Nanobody variants against an actinomycete polyketide cyclase

The site on this polyketide cyclase from Actinomycetes is made mostly of β-strands, and it mixes small hydrophobic patches with hydroxyl groups and charges of both signs. A binder has to cover the nonpolar parts while finding partners for the polar groups it buries beside them.

Target sequence: MWKAEASCAASPSRVWQVMSNITAWPEMLPTCDAVEPVDNNQAGPGVNAAYVVRQPRLPKARWVITDWRPGEAFTWVSVVPGIRTTGIHEVTENPDGSTLRVGIDWSGPLAWLPKLLYSRLTKRYLQTEVTTFARLAESQ

Starting nanobody (VHH): EVQLVESGGGLVQAGGSLGLSCSASGLTSRIVSMGWYRQAPGKQREFVARIYNNDLTEYADTVKGRFTISRDNAKNTVYLQMNSLKPEDTAVYYCSSFTISFEEYWGQGTLVTVSS

Residues are numbered sequentially along each chain, without an antibody numbering scheme. Every structure and binding outcome here is computed, and nothing has been measured.

The starting design, which serves as the first lead, uses all three CDRs. CDR1 meets target D67, R69 and E90, CDR2 spans target N48, T66, D67, V77 and R84, and CDR3 lies around target I88. All edits are in the binder, and each variant is made from the current lead and compared with it.

Variant 1. N54M+I100V is predicted to bind much more weakly than the lead. Binder N54, in CDR2, hydrogen-bonds to target N48 and rests against target T66, with which it also pairs backbone to backbone. Binder I100, in CDR3, covers target A73 and I88. Methionine gives up the polar amide and valine shortens the hydrophobic reach, so either could be responsible. The variant cannot be placed reliably on the target, and both edits are dropped.

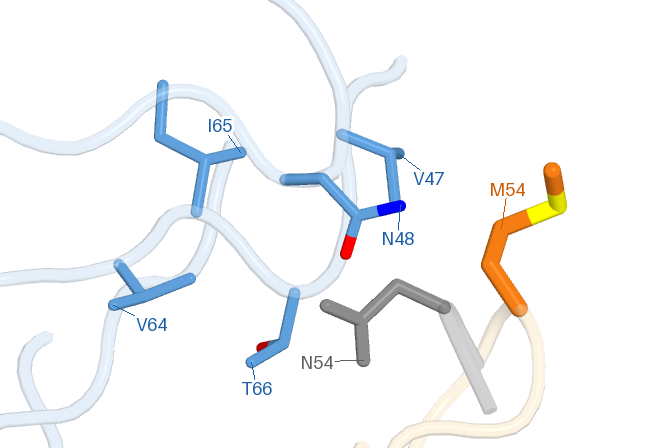
N54M near target V47, N48 and T66, with the old side chain gray, the new one orange and target residues blue. These views use one predicted model apiece and draw its polar contacts as dashes; a bond that most other predictions lack is treated as absent in the text.

Variant 2. With F102Q, predicted affinity decreases sharply. The ring of binder F102, in CDR3, lies against target M1, K3, I88 and G103. Glycine has no side chain, so this patch plausibly leaves room for a broad, flat group. A flexible polar glutamine would cover it poorly, and no dependable complex emerges.

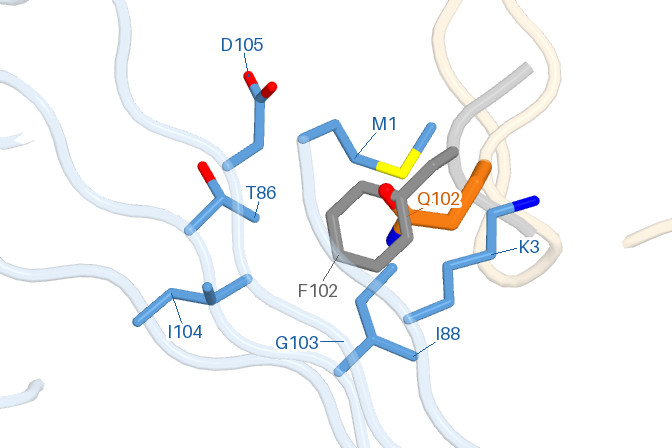
F102Q overlaid on the lead's pose, near target M1, K3, I88 and G103.

Variant 3. Y52G scores far below the current lead. Binder Y52, in CDR2, sits against target T66, V77 and R84 and hydrogen-bonds to that arginine. Glycine removes the entire side chain and may also loosen the loop. Either effect could explain why the model finds no settled binding mode.

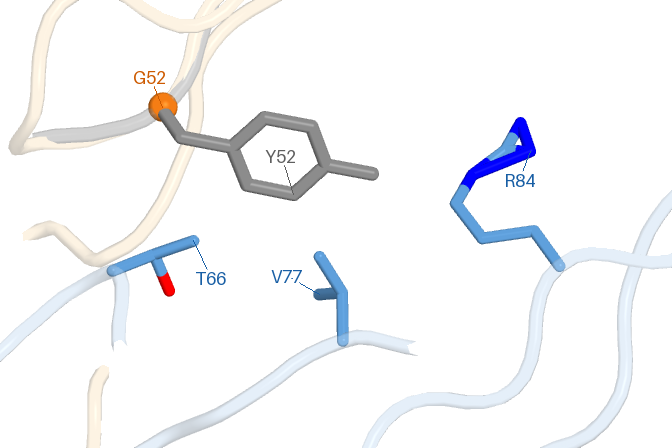
Y52G superimposed on the lead's pose, with target T66, V77 and R84.

Variant 4. N53K+E58W is expected to reduce affinity greatly. Binder N53 touches and hydrogen-bonds to target D67, while binder E58 forms a salt bridge with target R84. Lysine could in principle pair with the aspartate, and tryptophan could stack on the arginine, but the placement is too uncertain to support either idea. The separate cost of each CDR2 edit is unknown.

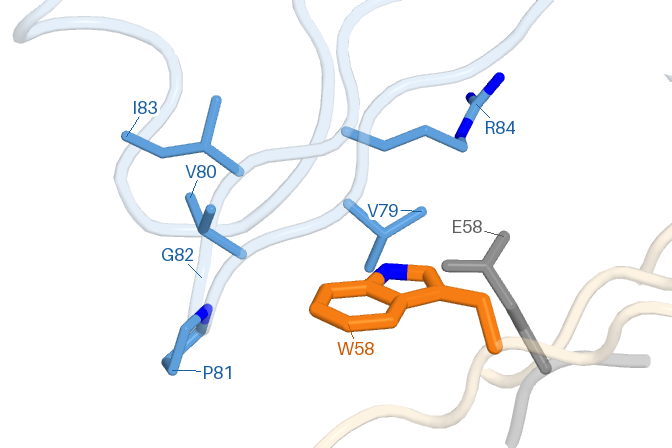
E58W beside target V79 through R84.

Variant 5. R50K+L56S leaves predicted affinity about unchanged. Binder R50 sits close to the like charge of target R84, whereas K50 only brushes target S107. Binder L56 grazes target T66 and V77, and S56 grazes T66 and R84. Meanwhile, binder S29 and I31 lose their backbone hydrogen bonds to target R69, and binder R30 leaves its salt bridge with target E90 to lie against R69. Relief of one repulsion may be offset by these CDR1 changes. The lead stays as it is.

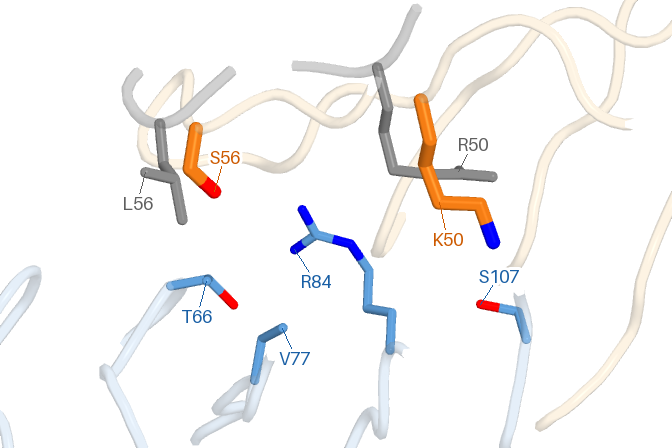
R50K+L56S with target T66, V77, R84 and S107.

Variant 6. F102N is predicted to bind far more weakly. Asparagine puts a short amide where the binder's ring covers target M1, K3, I88 and G103, and the complex becomes uncertain. As with glutamine, the likely cause is the loss of a wide nonpolar surface.

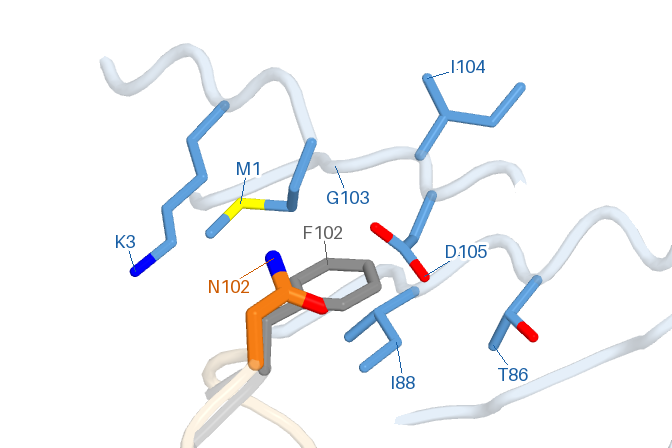
F102N laid onto the lead's pose, near target M1, K3, I88 and G103.

Variant 7. Predicted affinity decreases steeply with S29T+R30K. In CDR1, binder S29 makes a backbone hydrogen bond to target R69, and binder R30 pairs with target E90. Both edits are conservative, yet no reliable pose results. Variant 5 loses these same interactions at little net cost, so the contacts alone do not explain the drop.

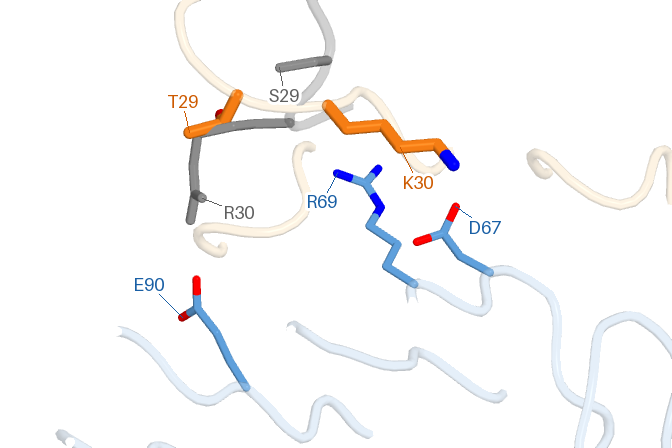
S29T+R30K overlaid on the lead's pose, with target D67, R69 and E90.

Variant 8. L56F scores far below the lead. Binder L56 has only glancing contact with target T66 and V77, and the phenylalanine variant has no trustworthy placement. Since serine is tolerated here alongside R50K, the trouble is more likely the ring's bulk than any lost leucine contact.

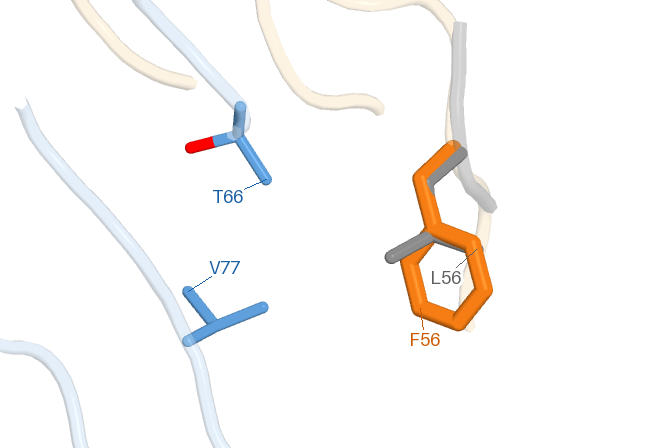
L56F superimposed on the lead's pose, beside target T66 and V77.

Variant 9. N54I is expected to reduce affinity substantially. Isoleucine cannot supply a side-chain hydrogen bond to target N48, and its β-branch may disturb the backbone pairing with target T66. The model cannot settle on a complex. An edit at binder position 54 is thus enough for a large predicted loss, although I100V in variant 1 remains untested alone.

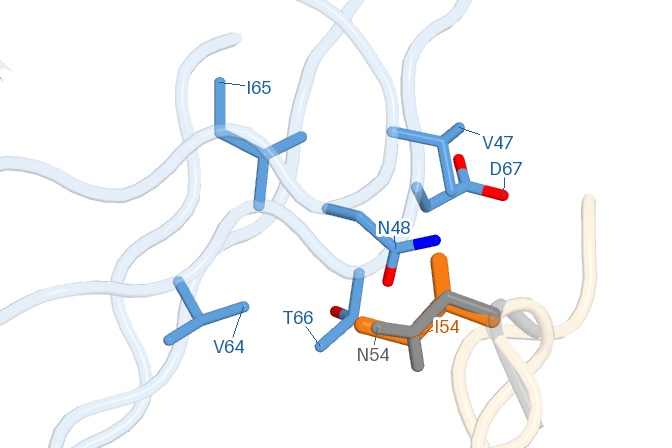
N54I laid onto the lead's pose, near target V47, N48, T66 and D67.

Variant 10. N54S is predicted to bind much more tightly. Binder S54 keeps asparagine's hydrogen bonding to target N48, along with its packing and backbone pairing at target T66. It adds a backbone hydrogen bond to N48 and contact with target V47. Elsewhere, binder V32 now reaches target T75, and binder F98 reaches target D105. A smaller side chain that is still polar probably lets CDR2 seat more closely. This variant becomes the current lead.

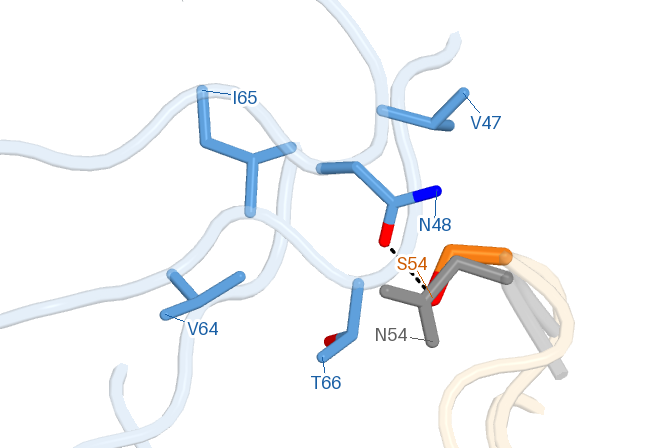
N54S with target V47, N48, V64, I65 and T66.

Variant 11. F98G+S101D is expected to enhance affinity. In CDR3, binder F98 rests on target D105, whereas G98 makes no lasting contact. Binder S101 only skims target K3, but D101 makes a backbone hydrogen bond to it and a salt bridge with target R101. There are costs: D101 lies near the like charge of target E90, binder R30 now approaches target R101, and binder V32 loses target T75. The new polar interactions may outweigh these, though glycine could also help by reshaping the loop, and neither edit is tested alone. Both join N54S in the current lead.

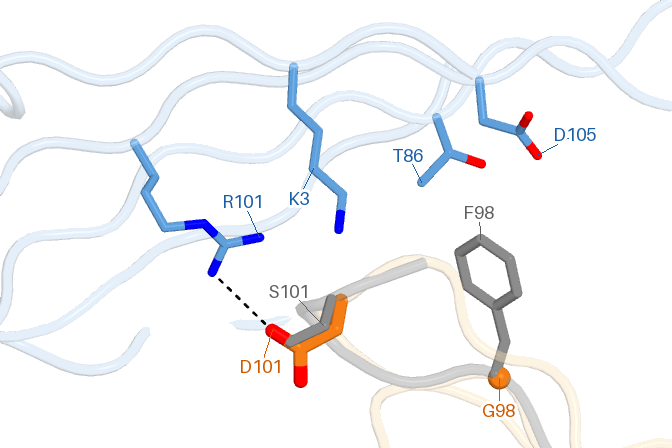
F98G+S101D with target K3, T86, R101 and D105.

Variant 12. With F102I, predicted affinity decreases by a wide margin. In the current lead, binder F102 covers target T86, I104 and D105 as well as M1, K3, I88 and G103. Isoleucine is hydrophobic, yet it yields no dependable complex. Taken with the amide edits, this suggests that the patch needs the ring's flat shape as well as its nonpolar character.

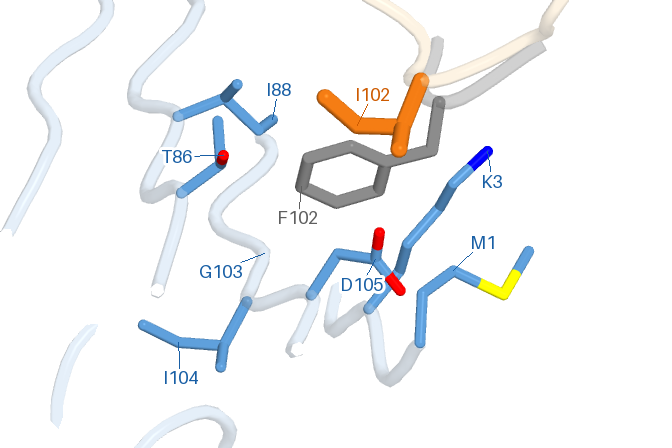
F102I overlaid on the lead's pose, near target M1, K3, T86, I88 and G103.

Variant 13. S54Q scores far below the current lead. Binder S54 fits against target V47 and T66 while hydrogen-bonding to target N48. Glutamine can also form hydrogen bonds, but it is longer than serine or asparagine, and its variant cannot be positioned with confidence. Polarity seems to suit this spot only in a short side chain.

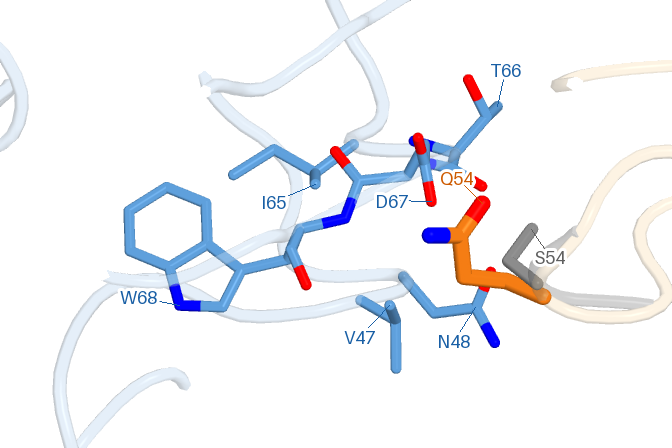
S54Q superimposed on the lead's pose, near target V47, N48, T66 and D67.

Variant 14. V32N+Y52M is predicted to bind much more weakly. Binder V32, in CDR1, rests against target D67, and binder Y52 covers target T66 and V77. Asparagine makes the first position polar, methionine replaces the second's rigid ring with a flexible chain, and the binding mode is left unresolved. The result agrees with Y52G in suggesting a role for the ring, but V32N may contribute.

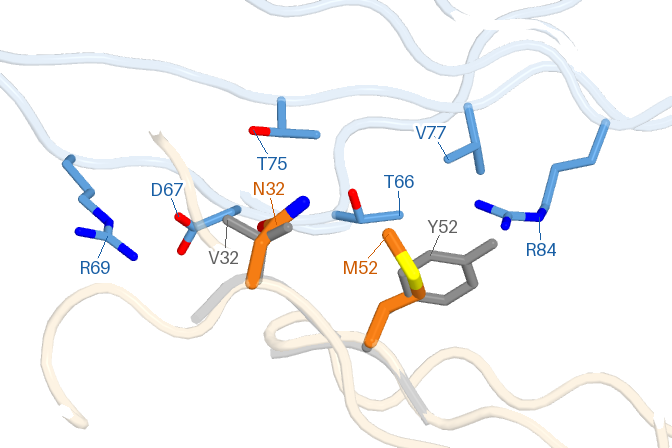
V32N+Y52M laid onto the lead's pose, with target T66, D67, T75, V77 and R84.

Variant 15. S54R+F102R is expected to reduce affinity severely. One arginine replaces the small serine beside target V47, N48 and T66. The other replaces the ring over target I88 and G103, bringing positive charge toward target K3. No reliable complex is found. Both positions are sensitive to single edits, so either change could suffice.

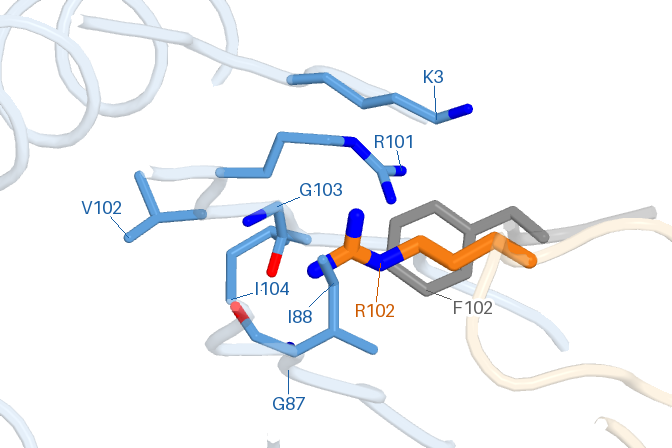
F102R overlaid on the lead's pose, near target K3, I88, R101 and G103.

Variant 16. Predicted affinity decreases greatly with R30S+D101F. Binder R30 pairs with target E90, and binder D101 with target R101. Each also lies near the like charge of the other's partner, so the four probably act as one charge cluster. The edits remove the binder's half of it and leave the placement uncertain. Their effects cannot be separated, and phenylalanine's bulk may matter too.

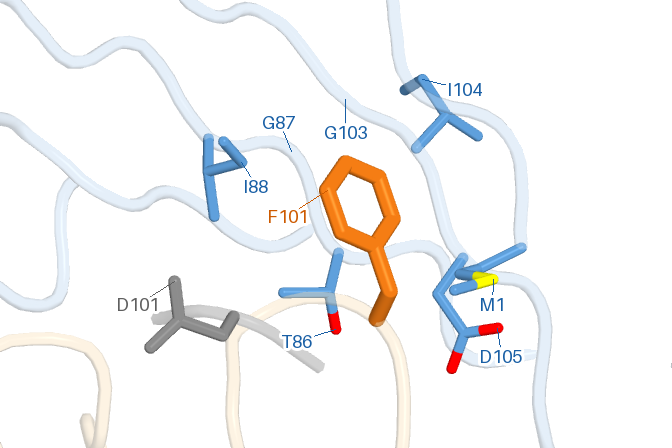
D101F superimposed on the lead's pose, near target M1, T86, I88 and G103.

The best design overall is variant 11, carrying N54S+F98G+S101D. It is predicted to bind far more tightly than the starting nanobody, and its interface is modelled with confidence.

Final sequence: EVQLVESGGGLVQAGGSLGLSCSASGLTSRIVSMGWYRQAPGKQREFVARIYNSDLTEYADTVKGRFTISRDNAKNTVYLQMNSLKPEDTAVYYCSSGTIDFEEYWGQGTLVTVSS

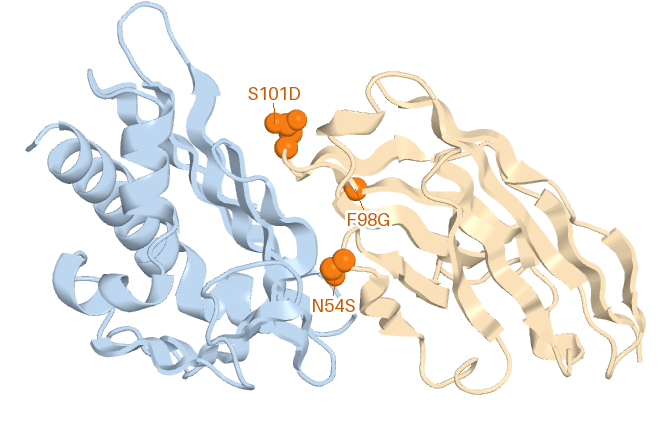
The final complex, with the target pale blue, the binder pale orange and the side chains that differ from the start as orange spheres.

For this target, the predictions most clearly favor a short, polar side chain at binder position 54, where serine does best at target V47, N48 and T66. They also favor aromatic rings at two binder positions: F102 over the patch around target I88 and G103, and Y52 over target T66 and V77.

Around these, the preferred design pairs binder D101 with target R101, binder R30 with target E90, binder E58 with target R84 and binder N53 with target D67. It also keeps binder V32 against target D67 and binder I100 against target I88. These positions are only changed in combination, so their individual value is less certain, as is that of binder G98.

The predictions argue against long or β-branched side chains at binder position 54, removing the ring at 52 or 102, and adding a ring at 56. Even conservative edits at binder 29 and 30 fare poorly together, while relieving the like-charge contact at binder 50, tried alongside L56S, brings no net predicted gain.